Biochemist: What surface does this nanobody cover on its target, a DUF4878 domain-containing protein from Sphingomonas?

The target is: MGAIAKGTRTMHIRPLVAAAALLALTACGQGPGDAVRAATEAAGRGQAAEALERIDPEIKATAGIFITPMLQDKARKAKAKGGVTSVTVEKIDQTDADHAVVTTVTRFGDGSTQTDTDKVRRVDGKWYITM

The starting binder is: QVQLQESGGGLVQAGGSLRLSCAASGQTSSIFAMGWFRQAPGKEREFVALIRWSDGSTYYADSVQGRFTISRDNAETTVYLQMNSLKPEDTAVYYCAALGQNSWSLSVSNLYWGQGTQVTVSS

Structural biologist: It covers several helices and the neighbouring strands and loops. Every structure and outcome here is computed, with no laboratory measurement behind it. Numbering is sequential along each chain, not by an antibody scheme. Each step mutates the parent, the best binder so far.

Biochemist: Take glycine 35, alanine 97 and serine 107, each to leucine. Gly35 grazes target Phe66, Ala97 rests against it, and Ser107 makes a backbone hydrogen bond to target Asp118. Is complex formation favoured or disfavoured?

Structural biologist: Disfavoured, in the prediction. The variant has no reliable placement, so contacts cannot explain why.

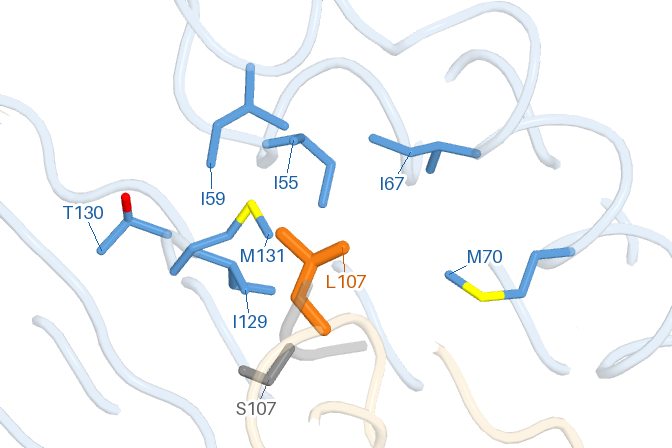
Serine 107 to leucine near target Ile55, Ile129 and Met131, with the old side chain gray, the new one orange and target residues blue. The close-ups each come from a single predicted structure, whose polar contacts are dashed; the description keeps to bonds found in a majority of the models.

Biochemist: Gain, loss or no change from glycine 35 to phenylalanine, leucine 50 to tryptophan and alanine 98 to leucine? Leu50 lies against target Phe66, which the others only brush.

Structural biologist: A predicted loss, with the binder's position uncertain. Three larger side chains may crowd that ring.

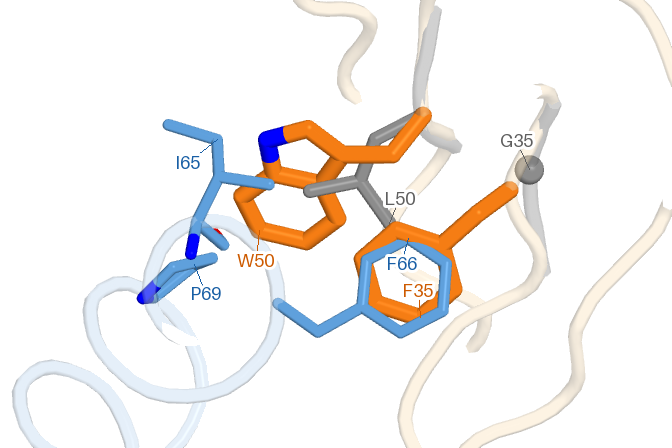
Leucine 50 to tryptophan and glycine 35 to phenylalanine, overlaid on the parent's pose beside target Ile65, Phe66 and Pro69.

Biochemist: Would glycine 35 to histidine with leucine 99 to phenylalanine strengthen the grip? Both sit by target Phe66, and Leu99 also meets target Ile67 and Met70.

Structural biologist: No, the modelled grip weakens. No dependable complex emerges, and neither mutation can be singled out.

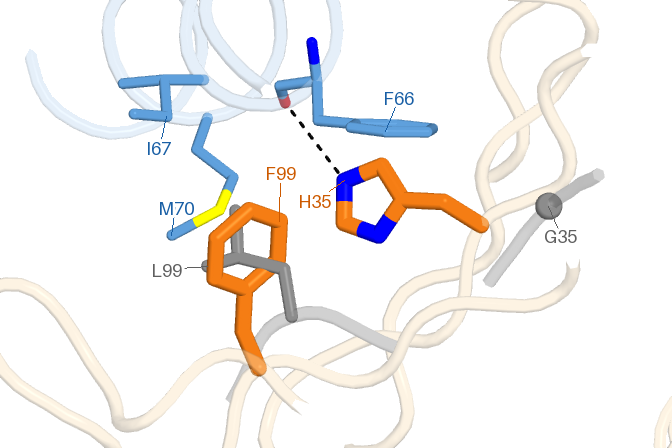
Leucine 99 to phenylalanine and glycine 35 to histidine near target Phe66, Ile67 and Met70.

Biochemist: Next are phenylalanine 32 to isoleucine and tryptophan 104 to lysine. Phe32, in CDR1, touches target Pro69, Met70 and Asp73; Trp104, in CDR3, sits among target Thr40, Lys74, Ala78 and Phe108. Would skipping them mean missing a better binder?

Structural biologist: No, predicted binding declines. The pose is unresolved, though lysine plausibly suits that largely nonpolar pocket poorly.

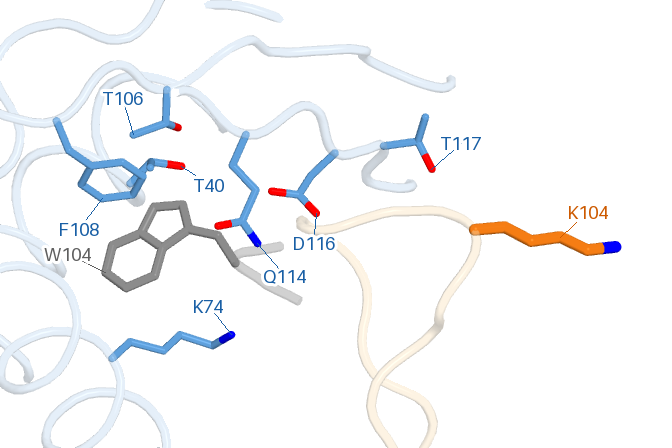
Tryptophan 104 to lysine, overlaid on the parent's pose among target Thr40, Lys74 and Phe108.

Biochemist: Does glycine 35 to tyrosine, beside target Phe66, with tyrosine 59 to tryptophan, against target Pro69, hurt binding?

Structural biologist: Yes, it is predicted to. Crowding is possible, but there is no trustworthy pose to check.

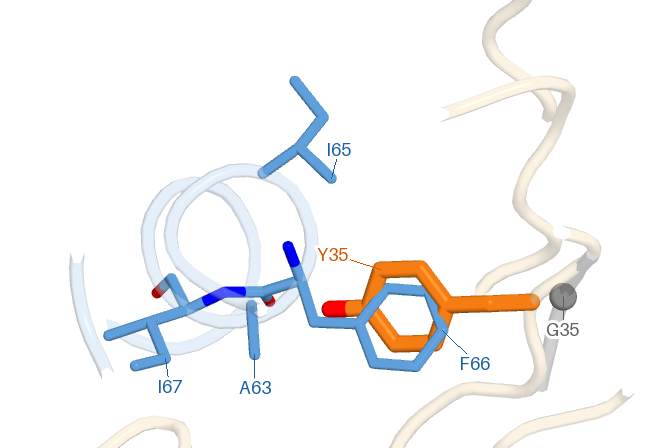
Glycine 35 to tyrosine, overlaid on the parent's pose near target Ala63 and Phe66.

Biochemist: Should glycine 35 to proline, leucine 99 to isoleucine and leucine 106 to proline enter affinity maturation? The first two border target Phe66; Leu106 touches target Leu71 and Ile129 and bonds through its backbone to target Asp118.

Structural biologist: No, they seem to undermine modelled binding, and placement is again uncertain. Prolines may distort the backbone. Every Gly35 replacement has fared worse, but always alongside other mutations.

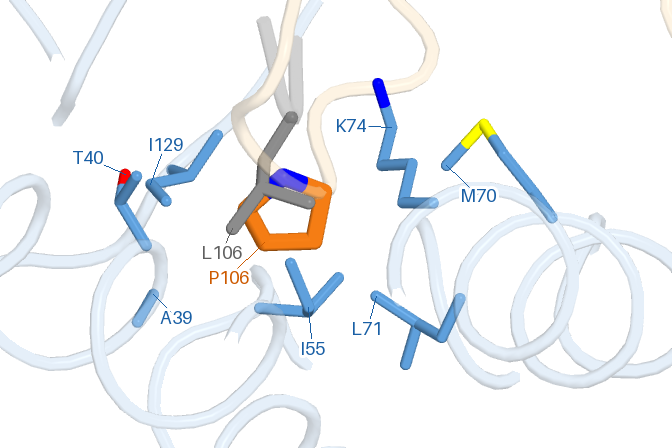
Leucine 106 to proline near target Ala39, Leu71 and Ile129.

Biochemist: Is complex formation favoured by serine 103 to aspartate with serine 105 to threonine? Both serines hydrogen-bond to target Lys74, the first also to target Gln114, the second to target Asp116, Thr117 and Asp118.

Structural biologist: Predicted formation is about the same, so the parent stays. Several hydrogen bonds disappear while binder Val108 gains target Ile55; the contacts don't clearly explain the tie.

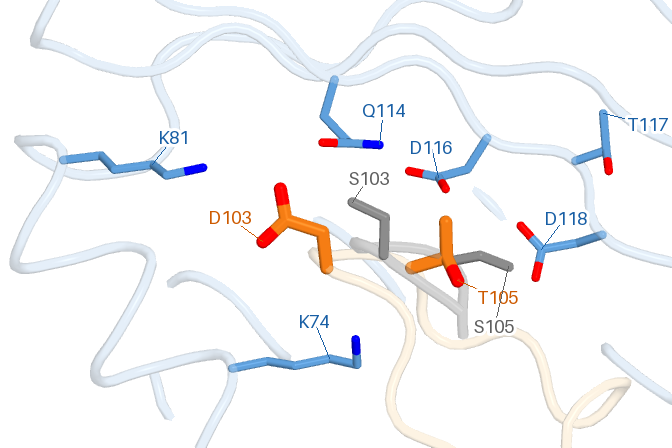
Serine 105 to threonine and serine 103 to aspartate near target Lys74, Gln114 and Asp116.

Biochemist: Gain, loss or no change from glutamine 101 to glutamate? This CDR3 glutamine only skims target Asp73, Lys74 and Lys77.

Structural biologist: A computed gain, making this the parent. Glu101 forms a salt bridge with target Lys77, which probably outweighs repulsion from target Asp73. Glutamate adds that charge with almost no change in shape.

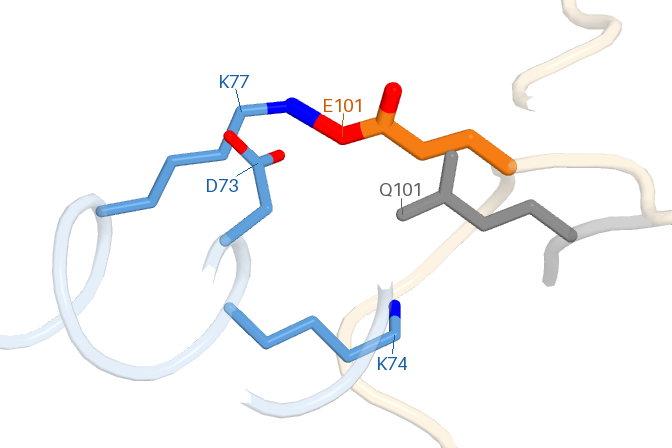
Glutamine 101 to glutamate beside target Asp73, Lys74 and Lys77.

Biochemist: Would tryptophan 104 to phenylalanine with serine 107 to asparagine strengthen the grip? Trp104 occupies the pocket by target Ala78 and Phe108, and Ser107 lies against target Asp118.

Structural biologist: Yes, predicted binding strengthens, and both carry forward. Phe104 adds target Thr40, Val84 and Thr106, plus backbone bonds to target Lys74 and Asp116. Asn107 bonds to the backbone of target Thr117. The smaller ring may seat better, though either mutation could be responsible.

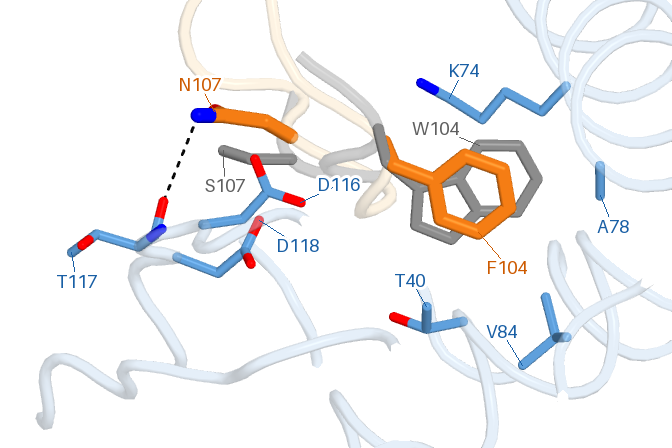
Tryptophan 104 to phenylalanine and serine 107 to asparagine near target Thr40, Val84 and Thr117.

Biochemist: Consider serine 105 to asparagine. The serine makes backbone bonds to target Lys74 and Asp116 and also bonds to target Asp118. Would omitting it mean missing a better binder?

Structural biologist: No, predicted binding falls sharply. Asn105 keeps the bond to target Asp118 but loses both backbone bonds. Since threonine was tolerated in an earlier pair, asparagine's longer reach may be what displaces the loop.

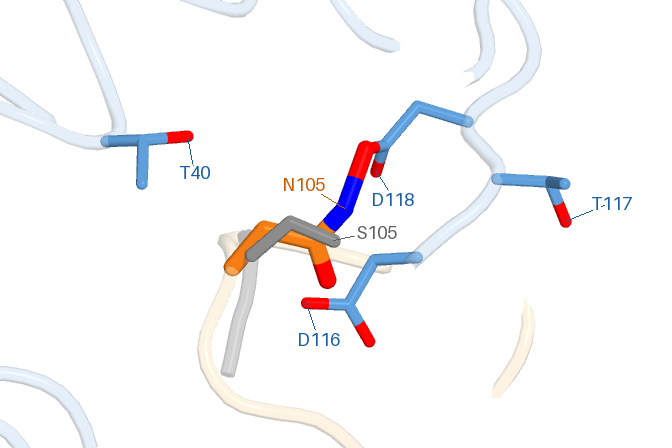
Serine 105 to asparagine beside target Asp116, Thr117 and Asp118.

Biochemist: Does phenylalanine 104 to leucine hurt binding? The ring spans the pocket from target Thr40 to Val84 and Phe108.

Structural biologist: Yes, badly, by the prediction. Leu104 retains only target Lys74, Ala78 and Phe108, and its backbone bonds vanish. Being hydrophobic seems insufficient here; the pocket apparently needs a broad, flat ring to fill it.

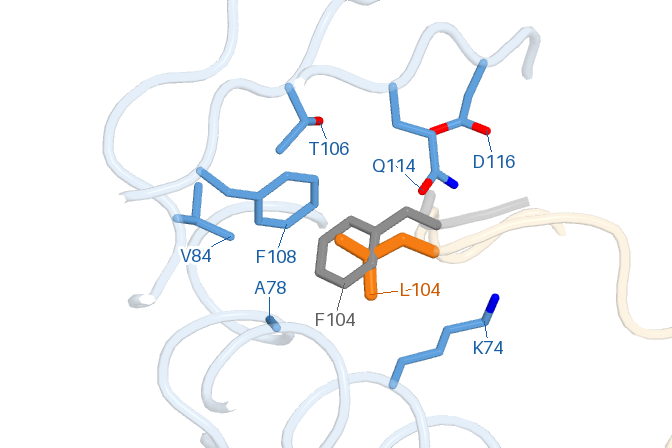
Phenylalanine 104 to leucine among target Lys74, Ala78, Val84 and Phe108.

Biochemist: Should leucine 106 to asparagine go into affinity maturation? In this parent, the leucine touches target Ala51, Ile55 and Leu71.

Structural biologist: No, it is expected to undermine binding. Asn106 hardly reaches target Ile55, Asp118 and Ile129. An amide is costly to remove from water, and this greasy patch probably offers little in return.

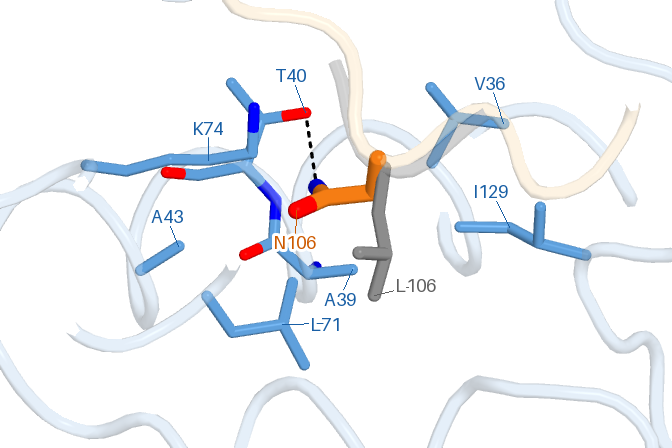
Leucine 106 to asparagine near target Ala39, Leu71 and Ile129.

Biochemist: Is complex formation favoured or disfavoured by valine 108 to leucine? The valine contacts target Ile55, Ile129 and Thr130.

Structural biologist: Favoured, as modelled, and this becomes the parent. Leu108 keeps those neighbours and adds target Ile59 and Met131. Its extra carbon likely lets it fill more of the hydrophobic hollow.

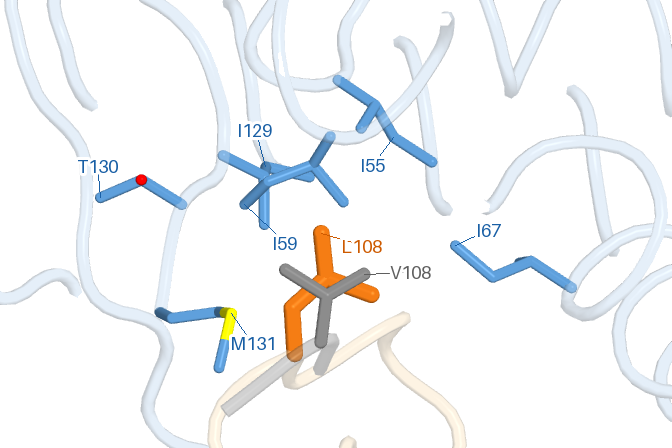
Valine 108 to leucine among target Ile55, Ile59, Ile129 and Met131.

Biochemist: Gain, loss or no change from glycine 100 to arginine, serine 103 to glycine and leucine 106 to isoleucine? Gly100 grazes target Met70, Ser103 contacts target Lys74 and Asp116, and Leu106 meets target Ala39, Ile55, Leu71 and Ile129.

Structural biologist: A predicted gain, and all three join the parent. Arg100 and Gly103 make little contact, while Ile106 keeps all but target Ala39. Elsewhere, binder Arg52 gains a salt bridge to target Asp73, and binder Ala33 meets target Phe66. The benefit may be indirect and cannot be assigned to one mutation.

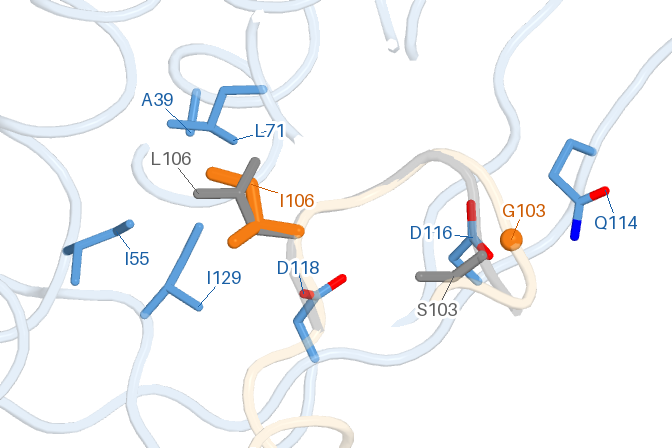
Leucine 106 to isoleucine and serine 103 to glycine near target Ile55, Leu71 and Asp116.

Biochemist: Would phenylalanine 32 to tyrosine, isoleucine 106 to threonine and leucine 108 to asparagine strengthen the grip? Phe32 lies on target Pro69, Met70 and Asp73; the others share target Ile55 and Ile129.

Structural biologist: No, the computed grip is far weaker. Tyr32 adds hydrogen bonds to target Pro69 and Asp73, Thr106 shifts toward target Ala43 and Lys74, and Asn108 trades its packing for a backbone bond to target Asp118. Lost hydrophobic contact probably outweighs the new bonds.

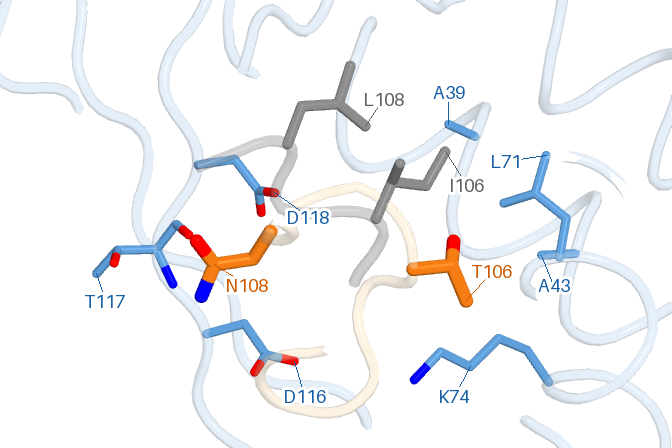
Isoleucine 106 to threonine and leucine 108 to asparagine near target Ala43, Leu71 and Asp118.

Biochemist: What about leucine 108 to serine alone? The leucine touches target Ile55, Ile59, Ile67 and Ile129 through Met131. Would leaving it out mean missing a better binder?

Structural biologist: No, predicted binding drops steeply. Ser108 bonds to the backbone of target Thr130 but loses the isoleucines, suggesting that this position depends on nonpolar bulk.

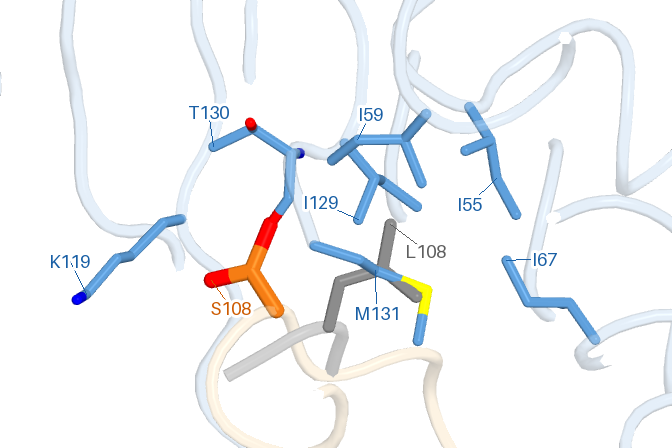
Leucine 108 to serine among target Ile55, Ile59, Thr130 and Met131.

Biochemist: Does leucine 50 to valine with asparagine 107 to tyrosine hurt binding? Leu50, in CDR2, touches target Phe66, and Asn107 has a backbone bond to target Asp118.

Structural biologist: Yes, severely, in the model. Both contacts survive and Tyr107 leans on target Asp118, but binder Phe104 loses target Thr106, Gln114 and its backbone bond to Lys74. The tyrosine may shift CDR3, though the valine could also matter.

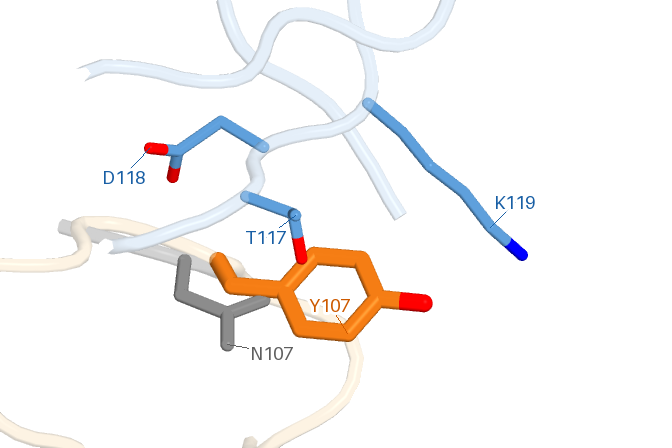
Asparagine 107 to tyrosine beside target Thr117, Asp118 and Lys119.

Biochemist: Should leucine 99 to arginine and phenylalanine 104 to isoleucine enter affinity maturation? Leu99 rests on target Phe66 and Met70, and Phe104 fills the pocket by target Lys74, Ala78 and Phe108.

Structural biologist: No, they seem to undermine predicted binding greatly. Arg99 keeps the same neighbours but brings charge to a nonpolar surface. Ile104 loses target Lys74 and Ala78 and its backbone bonds. That echoes leucine at this position, though both mutations may contribute.

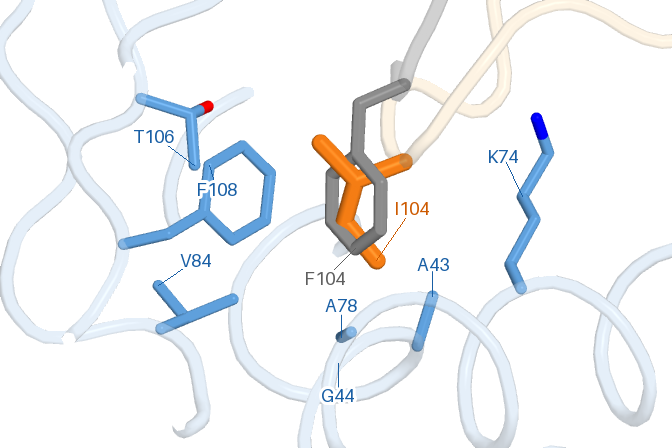
Phenylalanine 104 to isoleucine among target Lys74, Ala78, Val84 and Phe108.

Biochemist: Which design is best overall?

Structural biologist: The one carrying Arg100, Glu101, Gly103, Phe104, Ile106, Asn107 and Leu108, all in CDR3. It is predicted to bind far better than the start, with a confidently modelled interface.

Its sequence is: QVQLQESGGGLVQAGGSLRLSCAASGQTSSIFAMGWFRQAPGKEREFVALIRWSDGSTYYADSVQGRFTISRDNAETTVYLQMNSLKPEDTAVYYCAALRENGFSINLSNLYWGQGTQVTVSS

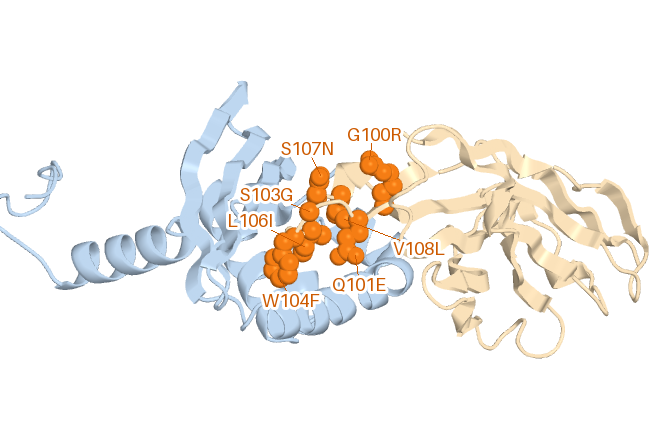
The whole final complex, with the target pale blue, the binder pale orange and side chains that differ from the start as orange spheres.

Biochemist: So what does this target want from a binder?

Structural biologist: The predictions favour a CDR3 with three hydrophobic anchors: an aromatic ring at 104 between target Ala78 and Phe108, isoleucine or leucine at 106 against target Leu71, and leucine at 108 among target Ile55, Ile59 and Ile129. They also favour a small hydroxyl side chain at binder 105 beside target Asp116, and glutamate at binder 101 facing target Lys74 and Lys77. Binder Phe37, Leu50, Ala97, Leu99 and Leu111 enclose target Phe66, while binder Phe32 covers target Pro69 and Met70.

They argue against polar residues at binder 106 and 108, losing the ring at 104, and asparagine at 105. Extra bulk around target Phe66 also looks risky, though that evidence comes only from combined mutations. In these models, a new hydrogen bond does not repay the loss of a hydrophobic anchor.